A binder for this histidine phosphatase family protein from Bacillota had to satisfy two kinds of chemistry at once: a polar pocket lined with histidine and arginine, and an adjoining surface of aromatic and aliphatic side chains. Hydrogen bonds demand precise geometry, while nonpolar packing demands complementary shape. All structures and binding outcomes here came from prediction, and none was measured.

Target: MKLFVVRHGETEANLAKRYLGHSDSPLTEAGTTQVRHVATRLKTEGITGIYSSDLARSIASASFLSRNIGIPVIKDSRLRELDFGVFDFMTYVEALNAYPQEVRSWYDDWEHSFPPQGESLSALQQRVHSFLSMLVRKNHKVVALYTHGGVCDLLLSEASGRSFVASQSRPGQCFELLLLPTCQGWQLHSY

Starting binder: MKINKEELRKEFKKFAKKNKGSSPSELLDAIDDLTEEVAEKYGYDDTEEVAEFFYKLLYAINPPS

This is the structural model for those sequences.
């Protein structure tokens, strides 16, 4: 199964350099242009399924492709951004000032530490892997996934073998992965 | 030898100031050069650990959404 993974377009929160987990922020004009361009590029790729995070910025981004090819968007909360808990909608400086030990602990161990009332990278990985385990069993050859920076960075990291923080994606980025079934479940490769 | 995080934060702050106006993508591409320079300057053997820390600092100034 070929995956086109799309990070939602630039938002106002991105311009303000804010953590944005479950809070909402509208796409900028540039963000809308980014995802409209992606939708045009993907129109002829033979996509038969569109999955999106259920967060508004991801749904809005996916809507351009859905309209172009006439395929409904299937929402799945397992594609949500990392839950930033109390850091949600804060800048790094604001979070560091309010929660200095928690921010430092989180940056020291992304995998197991988490923002207060949020989730760890390991928890995000588990729900994304649950989604892929479901998706690999669907009868699709080509699928578009609309999601967020944390999920994109995770998938890029797993496909390349580079670290999570070295695999930083950009708003409106579209990349290709290969999801292959195996006897143990599935494997993820760079296309 | 363990990395000195305060030393690396200081070097990253200089790097970010020298590259004021650069996009996050341009800074990301430059991390390997920064890592080699800093590892040589302070005698760090584990360049991967130094690079990883700089990537974390870059991630901090461009948080995901």
């Amino acid at each position: 199964m070929k995956l086109f993974v799309v990070r939602h377009g630039e938002t106002e929160a991105n311009l303000a350099k804010r953590y944005l987990g479950h809070s909402d922020s509208p796409l900028t004009e540039a963000g809308t242009t980014q995802v409209r361009h992606v939708a045009t590029r993907l129109k002829t790729e033979g996509i038969t399924g569109i999955y999106s995070s259920d967060l508004a910025r991801s749904i809005a981004s996916a809507s351009f492709l859905s309209r172009n090819i006439g395929i409904p968007v299937i929402k799945d909360s397992r594609l949500r951004e990392l839950d930033f808990g109390v850091f949600d909608f804060m800048t790094y400086v604001e979070a560091l000032n309010a929660y200095p030990q928690e921010v430092r602990s989180w940056y020291d161990d992304w995998e197991h530490s988490f923002p207060p009332q949020g989730e760890s990278l390991s928890a995000l990985q588990q729900r994304v892997h649950s989604f892929l385990s479901m998706l690999v069993r669907k009868n699709h050859k080509v699928v578009a996934l609309y999601t967020h920076g944390g999920v994109c960075d995770l998938l890029l990291s797993e496909a390349s073998g580079r670290s999570f923080v070295a695999s930083q994606s950009r708003p409106g980025q579209c990349f290709e992965l290969l999801l292959l079934p195996t006897c143990q479940g599935w494997q993820l490769h760079s296309y | 030898m363990k990395i000195n995080k305060e030393e690396l934060r200081k070097e990253f702050k200089k790097f970010a100031k020298k590259n004021k106006g650069s996009s996050p993508s341009e800074l990301l591409d430059a991390i390997d050069d920064l890592t080699e320079e800093v590892a040589e300057k302070y005698g760090y053997d584990d360049t991967e650990e130094v690079a990883e820390f700089f990537y974390k600092l870059l991630y901090a100034i461009n948080p995901p959404s």

The 65-residue binder laid its third helix across the target's aromatic surface and extended its C-terminal tail into the pocket. Each mutant was built from, and compared with, the working design, meaning the best so far.

## Mutant 1: helix 3 and the tail

Tyr55Trp + Pro64Leu + Ser65Arg underperformed the starting design in silico by a wide margin. Tyr55 had rested on the target's Val165 and Ala166, while Pro64 and Ser65 had hydrogen-bonded within the pocket. No reliable bound structure emerged; larger side chains may have crowded the site.

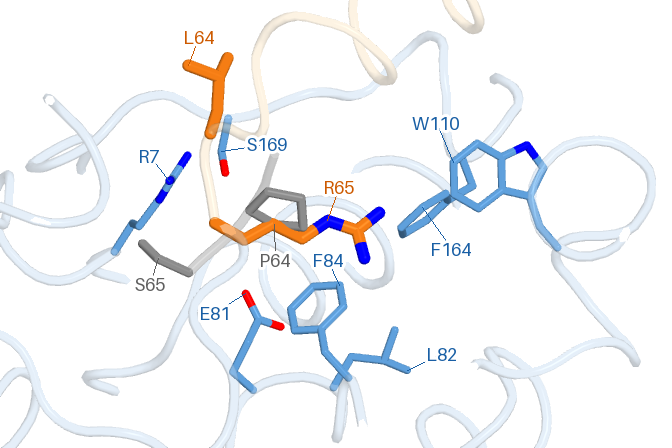
Ser65Arg and Pro64Leu near target Arg7, Glu81 and Phe84, with old side chains gray, new ones orange and target residues blue. Only one of the repeated predictions is pictured each time, with dashes for its possible hydrogen bonds; the text goes by what most predictions agree on, which may be fewer bonds.

## Mutant 2: the tail

Asn62Gly + Pro64Asn + Ser65Ala also underperformed, and again could not be placed with confidence. Asn62 had hydrogen-bonded to the target's Lys17, and Pro64 had packed against its Tyr19 and Phe84. Adding glycine and removing proline may have left the tail too flexible.

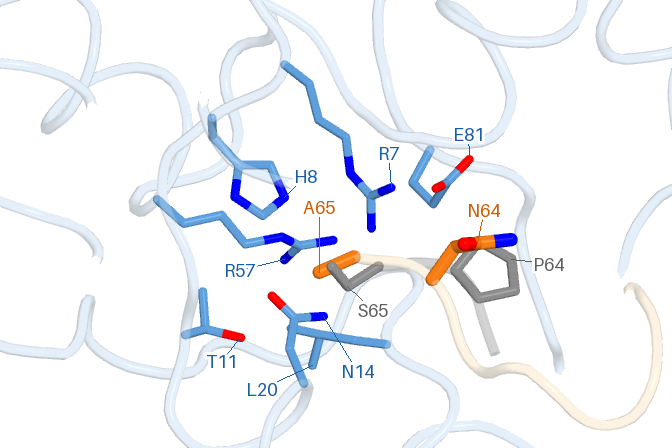
Ser65Ala and Pro64Asn with target His8, Asn14 and Leu20.

## Mutant 3: position 65

Ser65Ala alone was level with the working design in silico and was not adopted. Alanine lost the hydroxyl's bonds to the target's His8 and Asn14 but kept backbone bonds to His8, Glu81 and Gly149. The backbone therefore seemed to do the anchoring, pointing to the other two mutations in mutant 2 as the likelier problem.

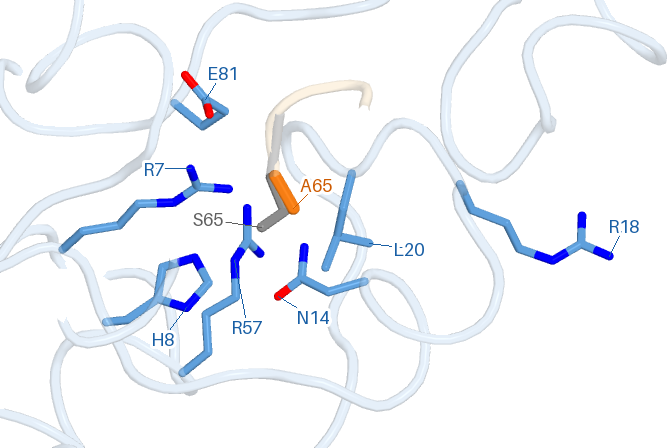
Ser65Ala with target His8, Asn14 and Glu81.

## Mutant 4: position 60

Ala60Met outperformed the starting design in silico and became the working design. In helix 3, alanine had reached the target's Tyr92 and Tyr107. Methionine added Trp106 and Trp110, plus a backbone hydrogen bond to Tyr19. Its long, flexible side chain probably filled space among the aromatic rings.

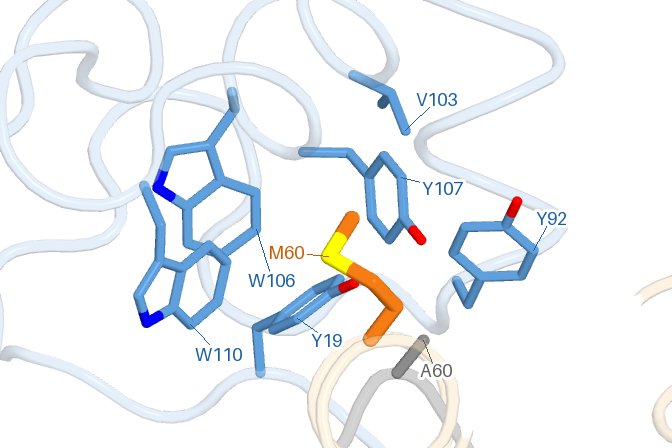
Ala60Met among target Tyr92, Trp106, Tyr107 and Trp110.

## Mutant 5: helices 2 and 3

Ser25Thr + Ile61Tyr outperformed the working design in silico, and both mutations were carried forward. Threonine packed against the target's Arg170, which serine had by then only grazed. Tyr61, however, merely brushed the target's Lys17 and Tyr92, whereas isoleucine had packed on Tyr92. These small shifts did not clearly explain the gain.

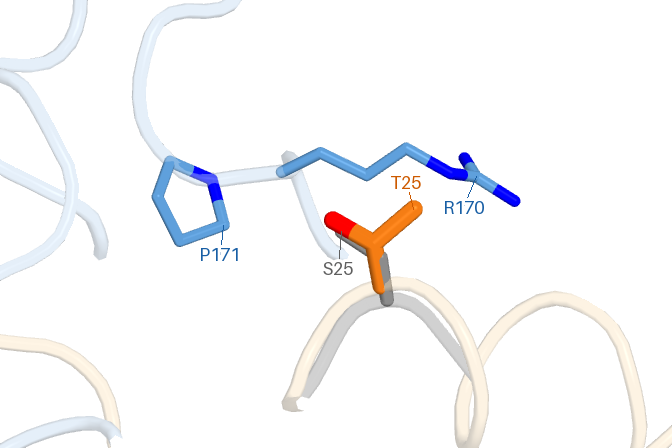
Ser25Thr beside target Arg170 and Pro171.

## Mutant 6: positions 9, 53 and 65

Arg9Gln + Phe53Tyr + Ser65Val underperformed badly in silico. Position 9 still lacked a stable partner, and position 53 still skimmed the target's Tyr107. Valine gained nonpolar contacts and a backbone bond to the target's Arg7, but lost those to Arg57, Glu81 and His148. Its branched side chain may have displaced the anchoring backbone.

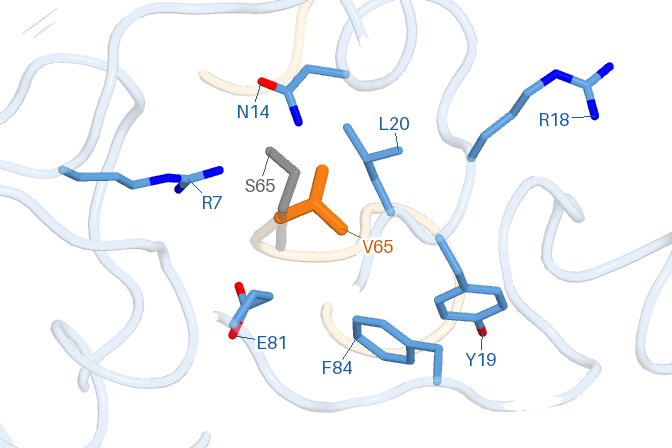
Ser65Val with target Arg7, Tyr19, Leu20 and Glu81.

## Mutant 7: positions 28, 52 and 59

With Leu28Phe + Glu52Gln + Tyr59Glu, the binder greatly underperformed, and its placement became uncertain. Leu28 had packed on the target's Gln168 and Arg170, Glu52 had bonded to Ser163, and Tyr59 had lain against Trp110 and Phe164. A carboxylate among those rings, near the target's Asp153, was a plausible cause.

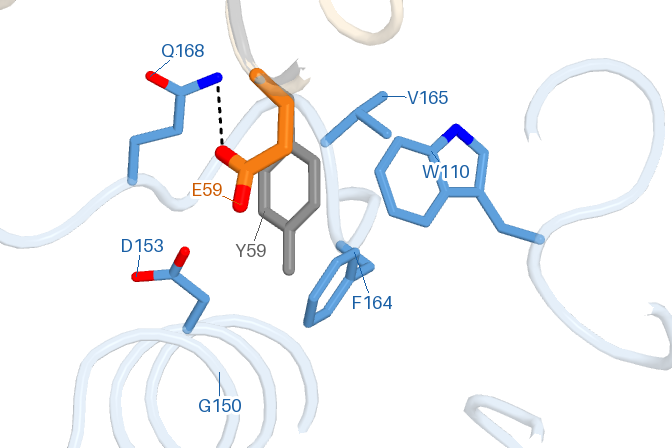
Tyr59Glu near target Trp110, Asp153 and Phe164.

## Mutant 8: positions 24, 29 and 58

Pro24Val + Asp29His + Leu58Ala underperformed heavily in silico. Histidine lost Asp29's salt bridge to the target's Arg170, and position 24 moved from the target's Asn14 and Pro171 to Gln168. Alanine gave up Leu58's faint contact with Gln168. Helix 2 appeared to have shifted, though no single mutation could be blamed.

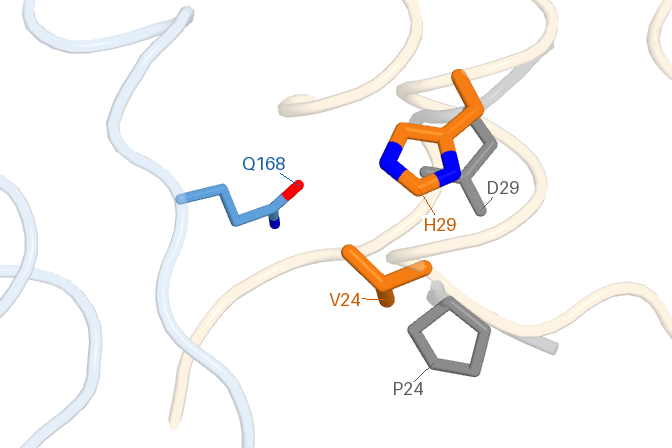
Pro24Val and Asp29His with target Gln168, the old binder laid onto the new pose.

## Mutant 9: position 55

Tyr55Gln underperformed the working design in silico. Glutamine still packed on the target's Val165 and Ala166, but the backbone hydrogen bond to Gln168 disappeared, as did the bond from binder Glu52 to target Ser163. The smaller side chain may have seated helix 3 less well against this loop.

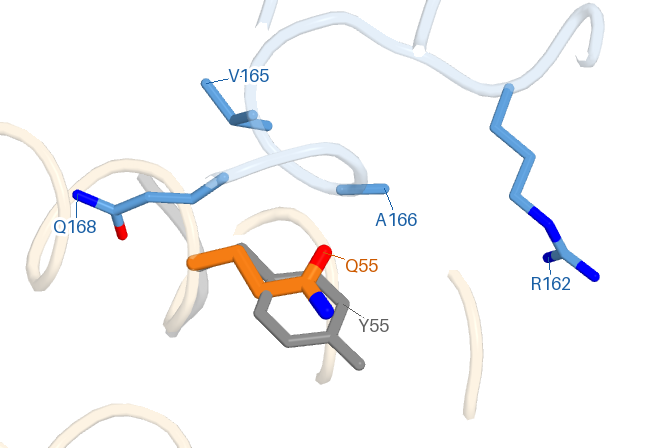
Tyr55Gln beside target Val165, Ala166 and Gln168.

## Mutant 10: position 56

Lys56Leu underperformed by a large margin in silico. Leucine kept contact with the target's Tyr107 and Trp110 but lost Val165 and lysine's hydrogen bond to the Tyr107 backbone. Binder Met60 also left both target tryptophans, suggesting that packing in this design had been disturbed beyond the mutated residue.

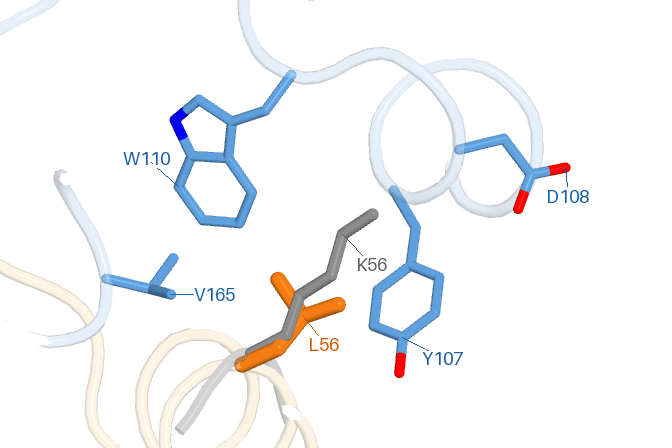
Lys56Leu with target Tyr107, Trp110 and Val165.

## Mutant 11: positions 27, 56 and 60

Leu27Ile + Lys56Arg + Met60Phe underperformed as well. Position 27 loosened its contact with the target's Lys17. Arginine preserved the bond to the target's Tyr107 backbone, but neither it nor phenylalanine reached Trp110 as their predecessors had. A rigid ring may have fitted less well than methionine.

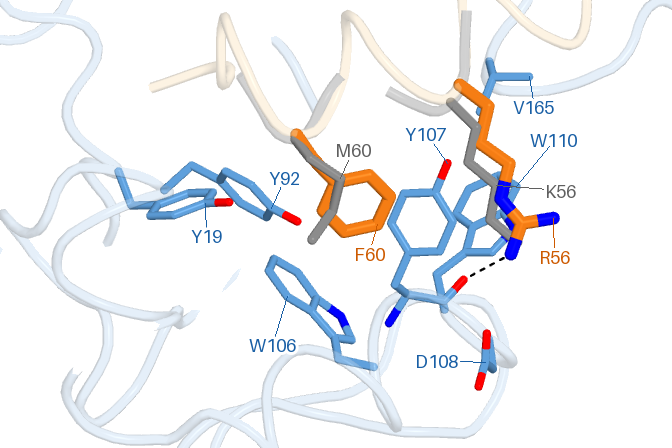
Met60Phe and Lys56Arg with target Tyr92, Tyr107 and Trp110.

## Mutant 12: positions 28 and 52

For Leu28Asp + Glu52Met, the result was severe underperformance in silico. Aspartate abandoned leucine's packing on the target's Gln168 and Arg170. Methionine could not reproduce glutamate's hydrogen bond to the target's Ser163 and only skimmed that loop. Either loss could have contributed.

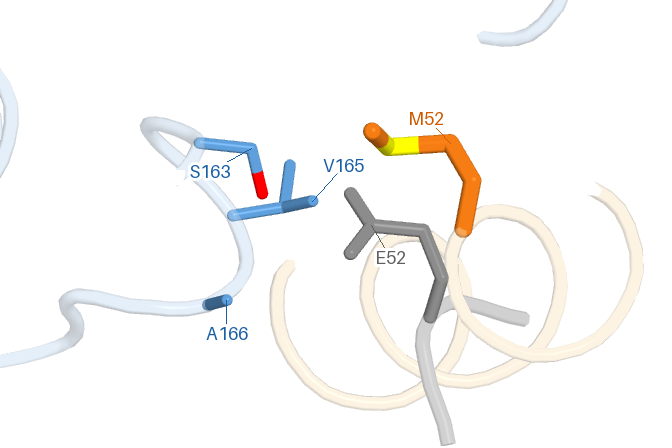
Glu52Met near target Ser163 and Val165.

## Mutant 13: position 61

Tyr61His underperformed in silico, even though histidine packed more closely on the target's Tyr92. Elsewhere, binder Ser22 and Pro24 lost their contacts, while Lys5 and Phe53 gained some. The local contacts did not account for the decline.

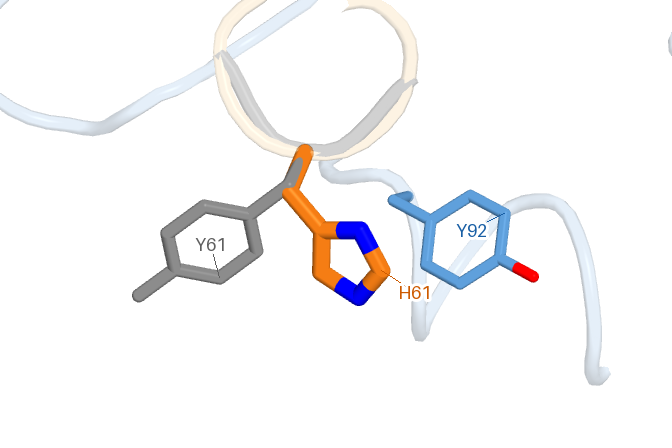
Tyr61His beside target Tyr92.

## Mutant 14: positions 25, 28 and 59

Thr25His + Leu28Phe + Tyr59Trp roughly matched the working design in silico and was set aside. Histidine stayed on the target's Arg170, and phenylalanine traded Arg170 for Ala166. Tryptophan added packing on the target's Phe84 and Trp106 and a hydrogen bond to Asp153. Lost contacts at binder Ser22 and Pro24 may have offset these additions.

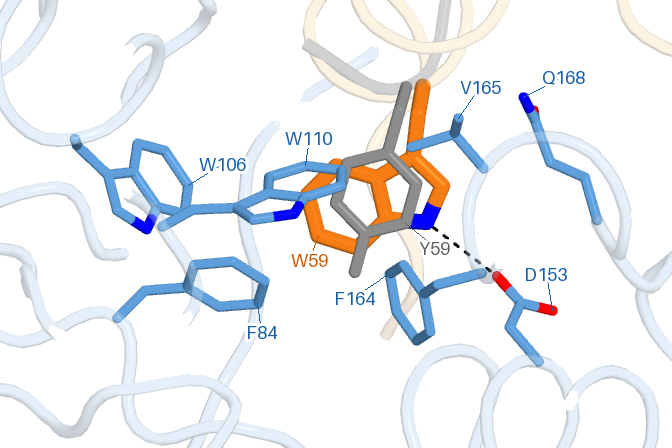
Tyr59Trp among target Phe84, Trp106, Trp110 and Asp153.

## Mutant 15: positions 13, 55 and 59

Lys13Asp + Tyr55Arg + Tyr59Trp outperformed the working design in silico and replaced it. Tryptophan again reached the target's Phe84, Trp106 and Asp153, its indole offering both a broad face and a hydrogen-bond donor. Arginine kept Val165 and the backbone bond to Gln168.

Asp13 brushed the target's Tyr92 and Leu96, where lysine had made no lasting contact. Helix 1 also gained salt bridges from Lys5 and Glu6 to the target's Asp108 and Arg104, respectively. Credit belonged to the combination, since no mutant isolated its parts.

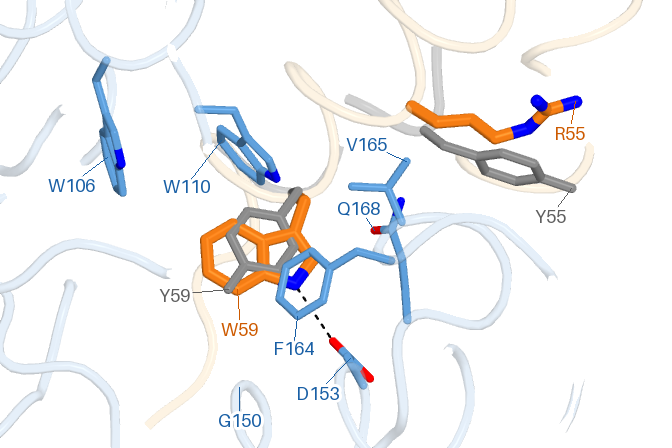
Tyr59Trp and Tyr55Arg with target Trp106, Asp153, Val165 and Gln168.

## Mutant 16: position 5

Lys5Met underperformed in silico. Lysine had packed on the target's Tyr107 and formed a salt bridge with Asp108, whereas methionine only packed on Asp108. A neutral side chain was probably a poorer partner for this acidic spot.

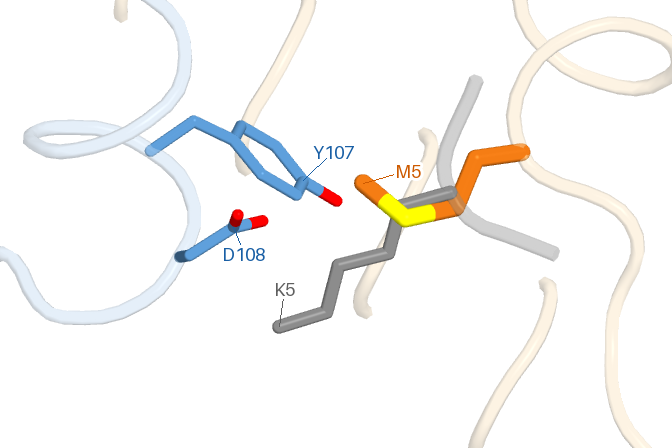
Lys5Met beside target Tyr107 and Asp108.

## Mutant 17: position 56

Lys56Leu, this time, outperformed the working design in silico and was retained. Leucine gave up the bond to the target's Tyr107 backbone but packed on Tyr107, Trp110 and Val165. Binder Arg9 gained a hydrogen bond to Tyr107, and Lys5 exchanged its salt bridge for a bond to the Asp108 backbone.

The same mutation had been costly in mutant 10. The intervening Asp13, Arg55 and Trp59 had presumably changed how the binder sat, letting leucine fit.

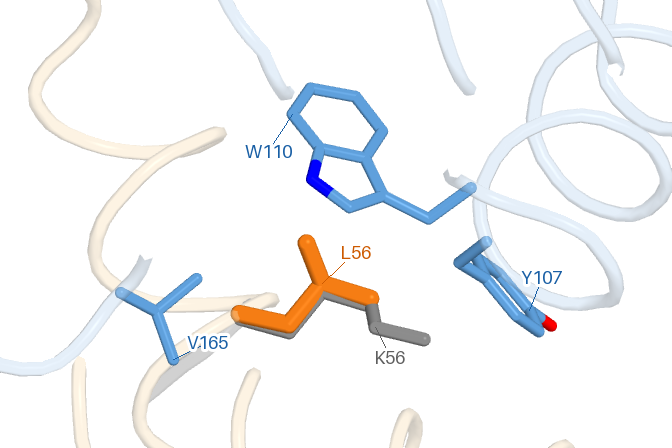
Lys56Leu with target Tyr107, Trp110 and Val165.

## Mutant 18: positions 9 and 56

Arg9Lys + Leu56Arg underperformed sharply in silico. Arg56 restored the bond to the target's Tyr107 backbone but lost Val165. Lys9 left the target's Leu96 and switched its hydrogen bond from Tyr107 to Tyr92, which binder Asp13 no longer contacted. Conserving the charge at position 9 had not preserved this network.

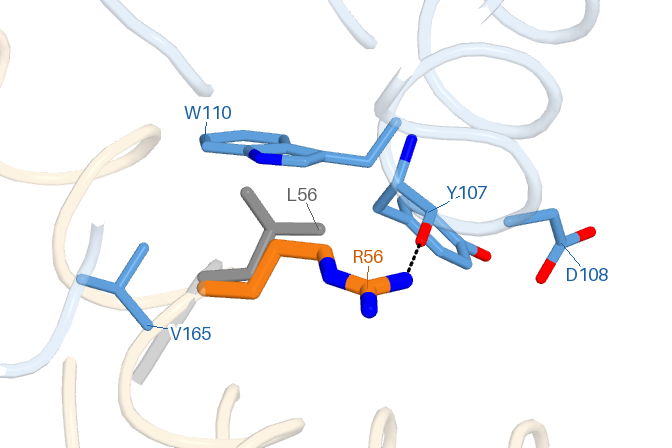
Leu56Arg with target Tyr107, Trp110 and Val165.

## The resulting design

Mutant 17 was the best overall and far outperformed the start in silico, with a confidently predicted interface. It carried Lys13Asp + Ser25Thr + Tyr55Arg + Lys56Leu + Tyr59Trp + Ala60Met + Ile61Tyr.

Final binder: MKINKEELRKEFDKFAKKNKGSSPTELLDAIDDLTEEVAEKYGYDDTEEVAEFFRLLLWMYNPPS

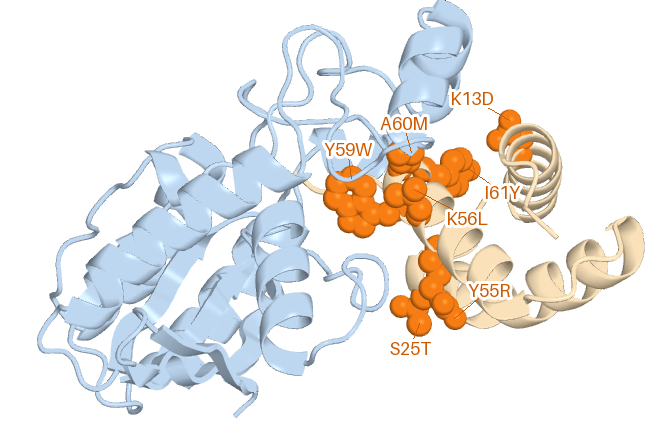
The final complex, with the target pale blue, the binder pale orange and side chains differing from the start as orange spheres.

## What the target asked of a binder

The predictions favored a nonpolar core on helix 3: flexible methionine at 60 among the target's Tyr92, Trp106, Tyr107 and Trp110, and tryptophan at 59, within reach of Asp153. Leucine at 56 was favored only once Asp13, Arg55 and Trp59 were present. Tyrosine was preferred to histidine at 61.

Around this core they favored polar partners: Lys5 for the target's Asp108, Glu6 for Arg104, Arg9 for Tyr107, Asp13 for Tyr92 and Glu52 for Ser163. Position 55 suited a large residue, tyrosine or arginine, that preserved the backbone bond to the target's Gln168. In the pocket, they favored keeping Pro63 and Pro64 and ending with serine or alanine, leaving the backbone free to hydrogen-bond.

Methionine at 5, glutamine at 55 and histidine at 61 were each disfavored alone. On weaker evidence from combined mutations, the predictions also argued against acids at 28 or 59, arginine at 56, a loosened tail, and bulky or branched residues at 65.